# Replacements in an antibody Fv against a GNAT family N-acetyltransferase

The target was a GNAT family N-acetyltransferase from Gammaproteobacteria: MDIILSQFKPHEHLPAFSEFKRYMKPIVDSAIGWDEDFQRSSFESRLQPEWFRWILSNGEKVGYVCSRIKSSSLHIHLLIIFEHQHRKGFASSVIKAIKSEANSQRLDLTLSCFKNNLPAANLYKQLKFEISSEDEHFYNFISVVEHS

The starting Fv, numbered sequentially along each chain, was: VH: EVQLLESGGGLVQPGGSLRLSCAASGFTFSKKDMSWVRQAPGKGLEWVSSIDAAGSDIYYADSVKGRFTISRDNSKNTLYLQMNSLRAEDTAVYYCAREKLINFFGDYLIEVWGQGTTVTVSS VL: QAVLTQPASLSASPGASASLTCTLRSGLSVSSLLIYWYQQKPGSPPQYLLRYSYNSNKQQGSGVPSRFSGSKDASANAGILLISGLQSEDEADYYCMIDYGDDRVFGGGTKLTVL

The two are predicted to dock like this:
Amino acid sequence: MDIILSQFKPHEHLPAFSEFKRYMKPIVDSAIGWDEDFQRSSFESRLQPEWFRWILSNGEKVGYVCSRIKSSSLHIHLLIIFEHQHRKGFASSVIKAIKSEANSQRLDLTLSCFKNNLPAANLYKQLKFEISSEDEHFYNFISVVEHS
Amino acid sequence: EVQLLESGGGLVQPGGSLRLSCAASGFTFSKKDMSWVRQAPGKGLEWVSSIDAAGSDIYYADSVKGRFTISRDNSKNTLYLQMNSLRAEDTAVYYCAREKLINFFGDYLIEVWGQGTTVTVSS
Amino acid sequence: QAVLTQPASLSASPGASASLTCTLRSGLSVSSLLIYWYQQKPGSPPQYLLRYSYNSNKQQGSGVPSRFSGSKDASANAGILLISGLQSEDEADYYCMIDYGDDRVFGGGTKLTVL
């Protein structure tokens, strides 16, 4: 399945919070409780606009990814597939594409996942990510760079 | 019982080098993020450096960047801090600490602290 | 300008309450941040007390008495550590901390004296 990752334009980050809320609110609320003001202001001030890319399939926006290069990893902060686009393999395709980006830059690929987000956690395990650490609410996953 | 035991502190001249170690026990060290925090005599706490469980992502305070190197050996359950080009202002108690991710925005708790090891940089 | 500002000292009587403030510099908002609090007694390492984000997202450190609590004062752009029913053992240095970018940043600390 071919996908394209396209940088957000400056004004496009506003819709990103509503899809984040739609997907994440049940997960966050079940784990630590949801507070609208905290989640919105943290999303807007802690996640930089230049980290966001649209996921395009046949010219259609199907979701977005928020990722950045940390000191020696490519880190995924968020991967959101729009609800009506679920179960079409887009999440897997995006992760594989970003893994290829990480390999080409000689970076490990990392991400954090709520333990109660079972579909996402199972996907990362199926894609051969290893759990590098965990605590009460989170797995931290790593996919080590592949050189040869 | 979770324990973090620092060692390697001592007296060193300005410009010198020193390597601190922190022996971890009572938890799965290879699965935990770790940090160093220091406290100069009569002063407050200053975060020095953090390293993730895999040893991939490493961060330094600006005051030590380029002079200090954090590392870990997960097979020995040991955290290290190599301190080069030491200055008088590096005089402090150095604490080893275990970190815990709190949310996906990247908030980290410094949850478990060692007893500290004293570094004195003096002529 | 310091990222976090704490008063250097505070005194209160046994049985009273102490309200310790941690003020963020302009350009940062307490509403988007998780505030951590640490206690340090003389000759000892710091100990995690609690963290506060909002009422359903707060956590008390293991063994920390319920008379310690956190809150925020949005108008002052500050985190608050409240210690009620002060006891002599609460005499200590108290530090707030936040994540600032990839850094962990501490306040300068407040020395609480119980007289």

All structures and binding effects here are computed predictions that would need confirming by experiment.

## Heavy-chain D57N + light-chain Y54F

The model said heavy-chain D57N + light-chain Y54F left binding about level with the starting design, which remained the reference. Asn57 lost the salt bridge to target Lys70 but kept its hydrogen bonds. Phe54, lacking a hydroxyl, lost hydrogen bonds to target Gly33 and Gln39. A new salt bridge between heavy-chain Lys100 and target Glu136 may have compensated.

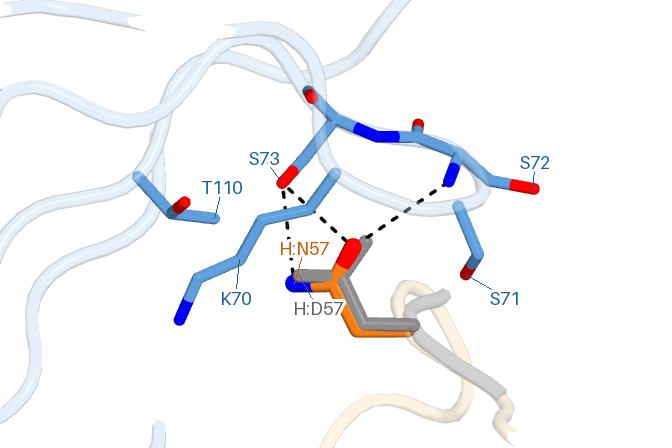
Heavy-chain D57N is shown with the old side chain gray, the new one orange, and target residues including Lys70 and Ser73 blue. The close-ups each come from a single predicted structure, whose polar contacts are dashed; the discussion ignores those that don't recur across predictions.

## Heavy-chain D57N + light-chain Y54K + D99R

Heavy-chain D57N + light-chain Y54K + D99R, applied to the reference, yielded a far looser predicted binder. Lys54 formed salt bridges with target Asp35 and Asp37 but gave up packing against Gly33 and Phe38. Asn57 lost its salt bridge and its bonds to the target backbone. Arg99 brought positive charge near target Arg46, possibly adding repulsion.

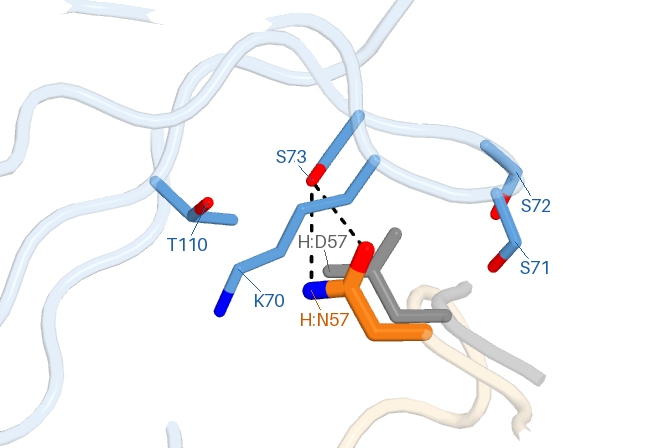
Heavy-chain D57N is shown beside target Lys70, Ser72 and Ser73.

## Heavy-chain L101F + light-chain S31Y

Heavy-chain L101F + light-chain S31Y likely made the binder tighter than the reference, by the model's estimate. Phe101 kept leucine's contact with target Phe138, reached Ser112 and formed a backbone hydrogen bond to Asp135. Tyr31 only grazed the target and lost a bond to its Ser41, so the ring at 101 seemed the likelier contributor, though neither was tested alone. This design became the reference.

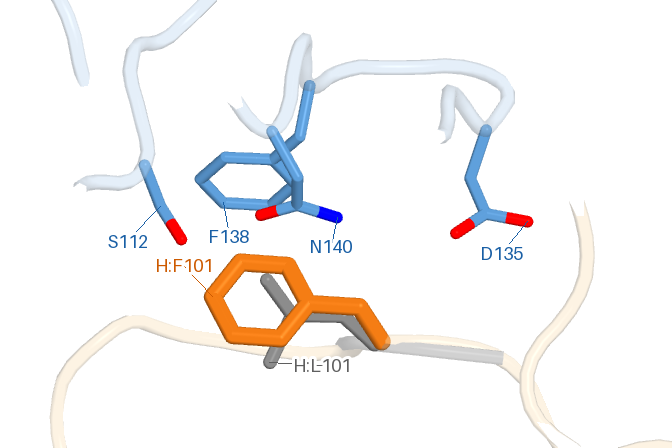
Heavy-chain L101F is shown with target Ser112, Asp135 and Phe138.

## Heavy-chain D33H + S56Y + F101K

If heavy-chain D33H + S56Y + F101K were engineered in, the target was predicted to find the binder a looser partner. Tyr56 traded a hydrogen bond to target Asp108 for packing, and His33 made little contact. Lys101 retained phenylalanine's contacts and added others, but partly burying a charge beside target Phe138 may have been costly.

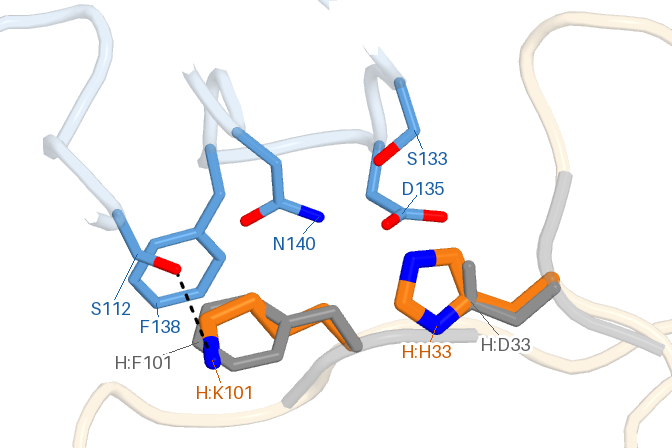
Heavy-chain F101K + D33H are shown near target Ser112, Ser133 and Phe138.

## Heavy-chain A54D + F105W + light-chain Y54V

When heavy-chain A54D + F105W + light-chain Y54V were introduced, predicted binding was greatly weakened. Heavy-chain Asp54 sat near target Asp108, suggesting repulsion, and heavy-chain Ser56 lost its bond to that residue. Trp105 kept most of phenylalanine's packing, and light-chain Val54 still touched target Asp35, so their contacts offered little explanation.

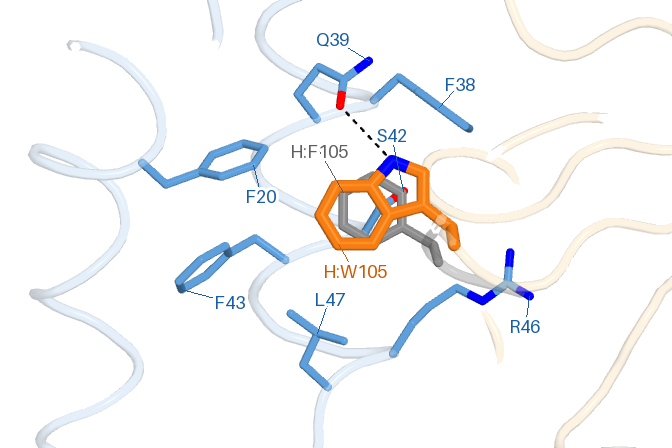
Heavy-chain F105W is shown among target Phe20, Phe38, Gln39 and Phe43.

## Heavy-chain S56Q + I58N + F105N

When heavy-chain S56Q + I58N + F105N were modeled, the complex was strongly destabilized. Phe105, in CDR-H3, had nestled among target Phe38, Ser42, Phe43, Arg46 and Leu47. Small, polar Asn105 offered only a hydrogen bond to Ser42, probably leaving this largely hydrophobic pocket unfilled. Gln56 also lost the hydrogen bond to target Asp108, while Asn58 kept its backbone bond.

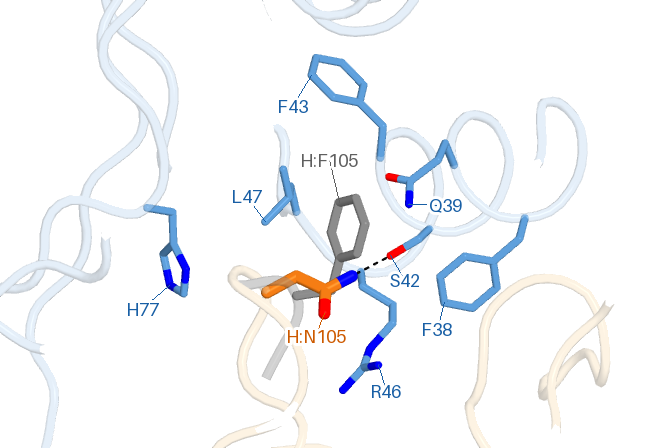
Heavy-chain F105N is shown with target Phe38, Ser42, Phe43 and Leu47.

## Heavy-chain I102M + F105L

The model said heavy-chain I102M + F105L weakened the interface. Met102, like isoleucine, scarcely reached target Phe138. Leu105 still lay against target Ser42, Arg46 and Leu47 but lost Phe38 and Phe43, suggesting that hydrophobicity alone could not match an aromatic ring's reach.

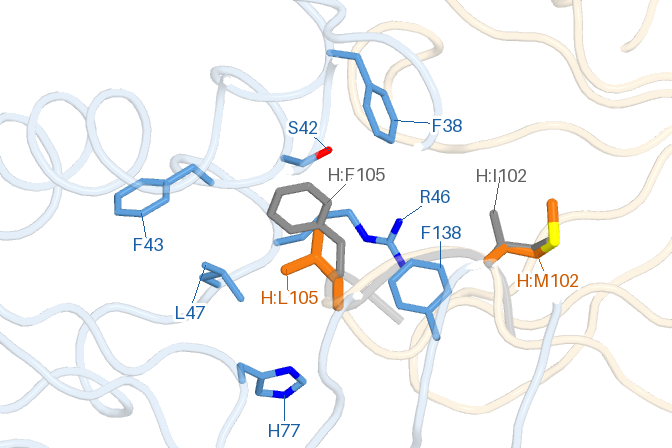
Heavy-chain F105L + I102M are shown with target Phe38, Phe43, Leu47 and Phe138.

## Heavy-chain K32N + S56K + F105N

Heavy-chain K32N + S56K + F105N, applied to the reference, yielded a much looser binder in the prediction. Asn32 lost lysine's salt bridge to target Asp135 and its bond to the Glu134 backbone. Asn105 again gave up the pocket packing. Lys56 paired with target Asp108, apparently too little to offset these losses.

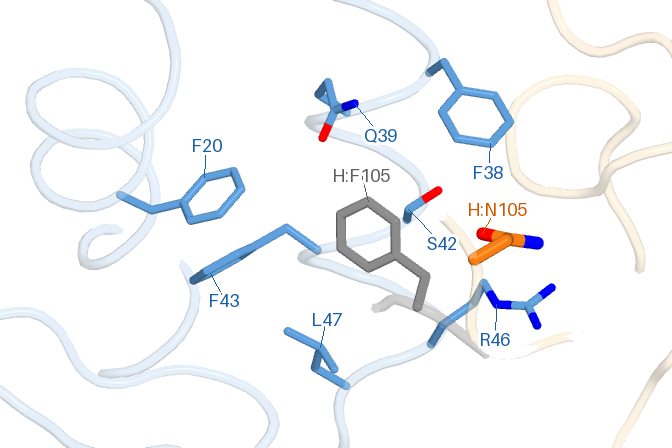
Heavy-chain F105N is shown beside target Phe38, Phe43 and Arg46.

## Heavy-chain I58S + F101T + light-chain S32I

Heavy-chain I58S + F101T + light-chain S32I likely made the binder far looser, according to the model. Thr101 gained hydrogen bonds but stopped packing against target Ser112. Ile32 lost a backbone bond to target Ser42, and neighboring light-chain Leu33 lost contact with target Arg46, perhaps because CDR-L1 was crowded against the helix. Ser58 kept its backbone bond.

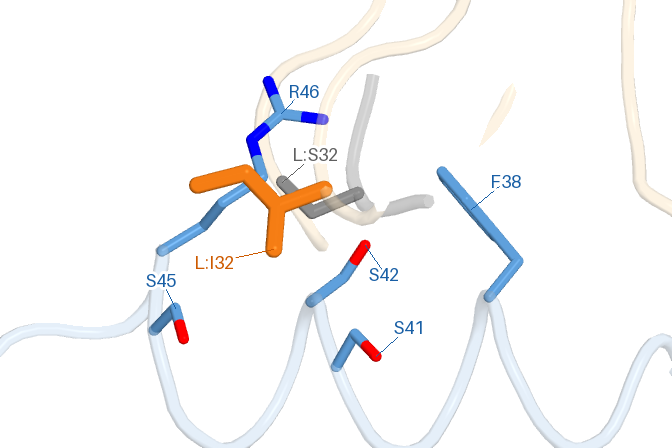
Light-chain S32I is shown against target Ser41, Ser42, Ser45 and Arg46.

## Heavy-chain I102L + F104I + light-chain L33Y

If heavy-chain I102L + F104I + light-chain L33Y were engineered in, the target was expected to find the binder a tighter partner. Ile104 kept target Phe20 and His77 as partners but lost Met24, Leu78 and Phe114, while Leu102 stayed peripheral. Tyr33 lay against target Arg46, as leucine had, and adjacent light-chain Ser32 gained hydrogen bonds to target Ser41. The loops may have settled better, though the contacts did not clearly explain the gain. This design became the reference.

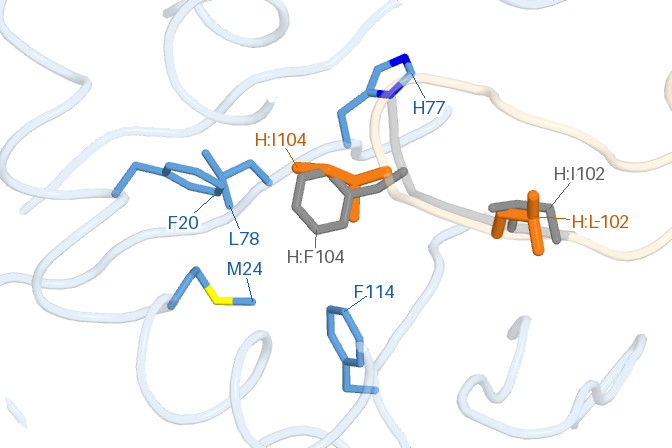
Heavy-chain F104I + I102L are shown near target Phe20, Met24, His77 and Phe114.

## Heavy-chain F105Y + light-chain S32A + N55E

When heavy-chain F105Y + light-chain S32A + N55E were introduced, predicted binding was essentially unchanged, and the reference stood. Tyr105 preserved the aromatic packing and added a hydrogen bond to target Gln39. Ala32 lost serine's side-chain hydrogen bonds but kept its backbone ones, and Glu55 lost a bond to target Trp34. These effects may have been small or may have canceled.

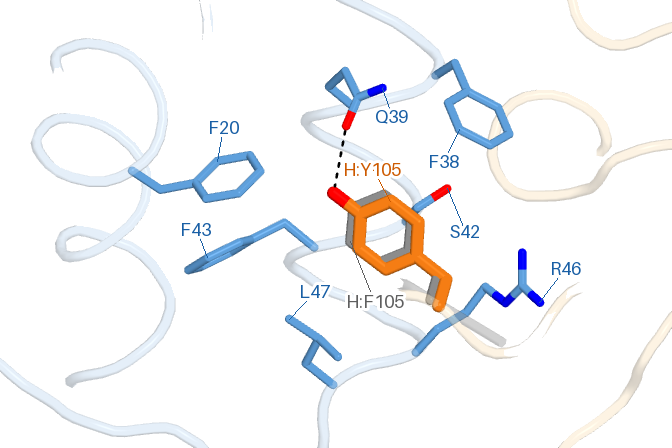
Heavy-chain F105Y is shown among target Phe38, Gln39 and Phe43.

## Heavy-chain S56D + light-chain Y33A

When heavy-chain S56D + light-chain Y33A were modeled, the complex was destabilized. Asp56 placed a negative charge near target Asp108. Ala33 no longer reached target Arg46, and light-chain Ser32 lost bonds to target Ser41 and Ser42. Repulsion, poorer contact with the helix or both could have been responsible.

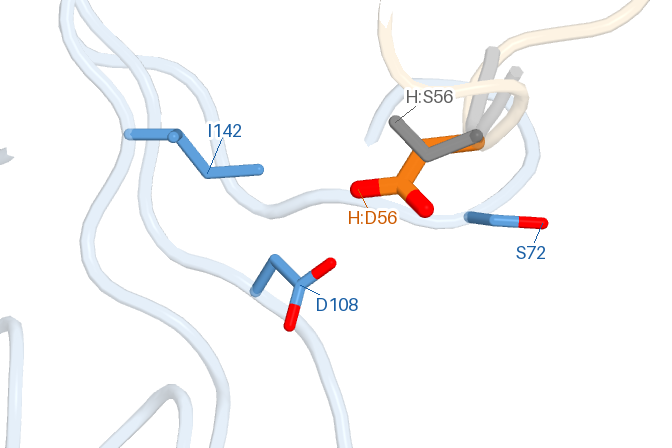
Heavy-chain S56D is shown beside target Ser72, Asp108 and Ile142.

## Heavy-chain F105Y + light-chain Y54S

The model said heavy-chain F105Y + light-chain Y54S left the interface about as strong as before, and neither was kept. Tyr105 again filled the pocket and bonded to target Gln39. Ser54 exchanged packing against target Asp35 for a hydrogen bond, suggesting that this CDR-L2 position did not require a ring.

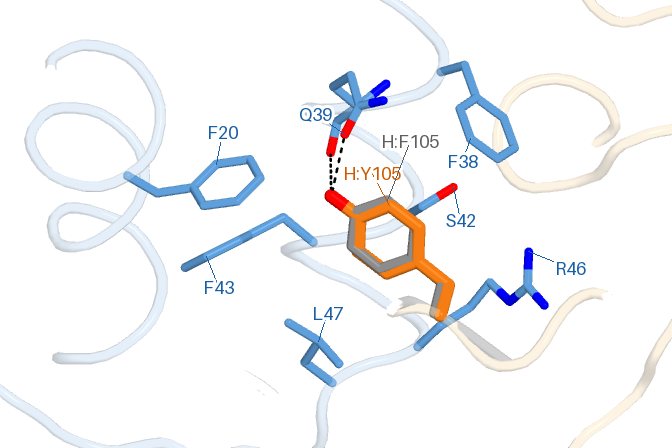
Heavy-chain F105Y is shown with target Gln39, Ser42 and Leu47.

## Heavy-chain F101Y + light-chain Y31L

Heavy-chain F101Y + light-chain Y31L yielded a binder predicted to match the reference, which stayed in place. Tyr101 reproduced phenylalanine's contacts with target Ser112, Asp135 and Phe138, consistent with the ring being the useful feature. Leu31 lost packing against target Asp37 at little apparent cost.

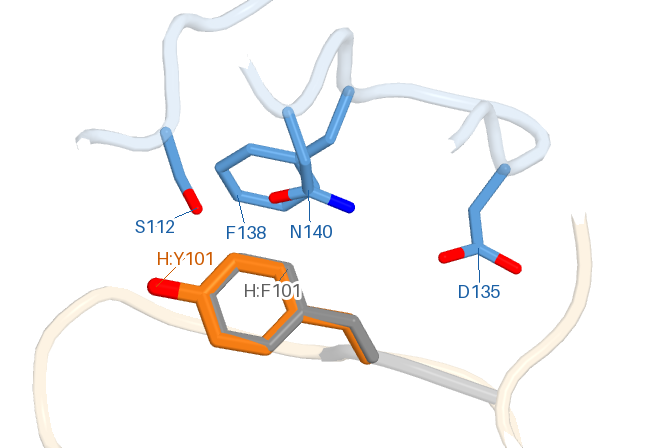
Heavy-chain F101Y is shown near target Ser112, Asp135 and Phe138.

## Heavy-chain S30D + light-chain D102E

Heavy-chain S30D + light-chain D102E likely made the modeled binder neither tighter nor looser. Asp30, like serine, only brushed target Ser132, and the longer Glu102 preserved the salt bridge to target Arg68. Neither replacement was carried forward.

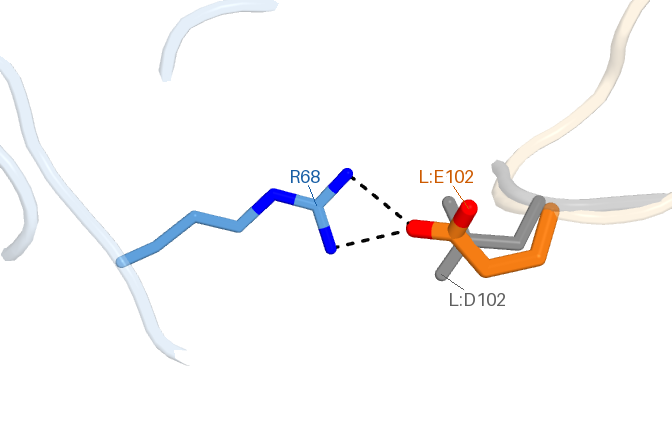
Light-chain D102E is shown beside target Arg68.

## Light-chain Y31F + Y33F

If light-chain Y31F + Y33F were engineered in, the target was predicted to find the binder an essentially unchanged partner. The rings still rested against target Asp37 and Arg46, respectively, so both hydroxyls appeared dispensable. The reference was retained.

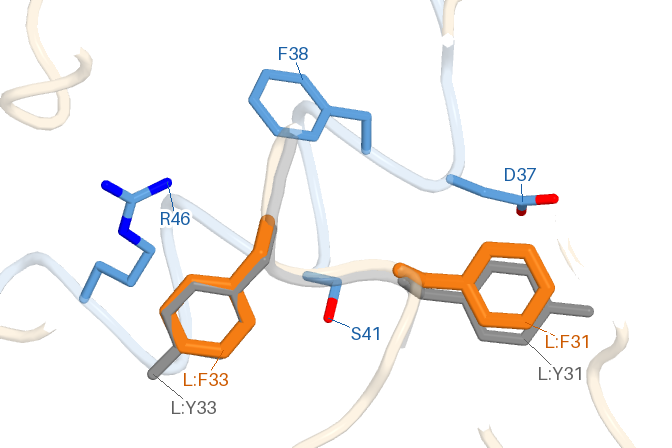
Light-chain Y31F + Y33F are shown with target Asp37 and Arg46.

## What the predictions favored

The best design carried heavy-chain L101F + I102L + F104I and light-chain S31Y + L33Y. It was predicted to bind far better than the start, with a confidently modeled interface.

Its sequence was: VH: EVQLLESGGGLVQPGGSLRLSCAASGFTFSKKDMSWVRQAPGKGLEWVSSIDAAGSDIYYADSVKGRFTISRDNSKNTLYLQMNSLRAEDTAVYYCAREKFLNIFGDYLIEVWGQGTTVTVSS VL: QAVLTQPASLSASPGASASLTCTLRSGLSVYSYLIYWYQQKPGSPPQYLLRYSYNSNKQQGSGVPSRFSGSKDASANAGILLISGLQSEDEADYYCMIDYGDDRVFGGGTKLTVL

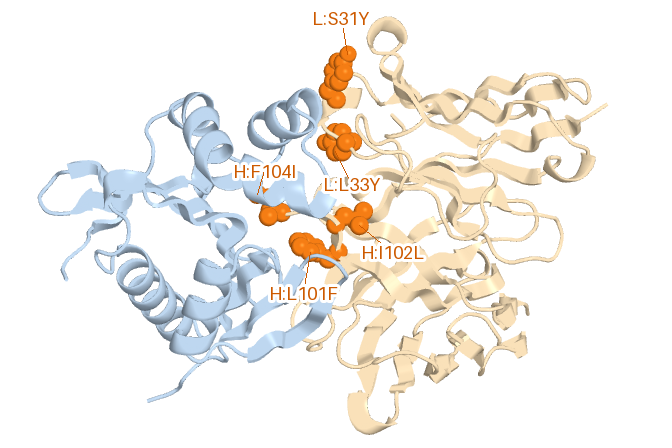
The final complex is shown with the target pale blue, the binder pale orange, and side chains that differ from the start as orange spheres.

Because replacements always came in groups, preferences at single positions remained inferences. In the heavy chain, the predictions favored Phe or Tyr at 105, against target Phe38, Phe43 and Leu47, and at 101, against Ser112 and Phe138. Isoleucine sufficed at 104. In the light chain, they favored a small residue at 32 beside the target helix and an aromatic ring at 33 against target Arg46.

Around this core, the best design had salt bridges from heavy-chain Lys32, Lys100 and Asp107 to target Asp135, Glu136 and Arg46, and either acidic residue suited light-chain 102 opposite target Arg68. The predictions disfavored designs with Leu or Asn at heavy-chain 105, Lys or Thr at 101, or a negative charge at heavy-chain 54 or 56 near target Asp108. Extra polar contacts did not rescue designs that lost the ring at heavy-chain 101 or 105.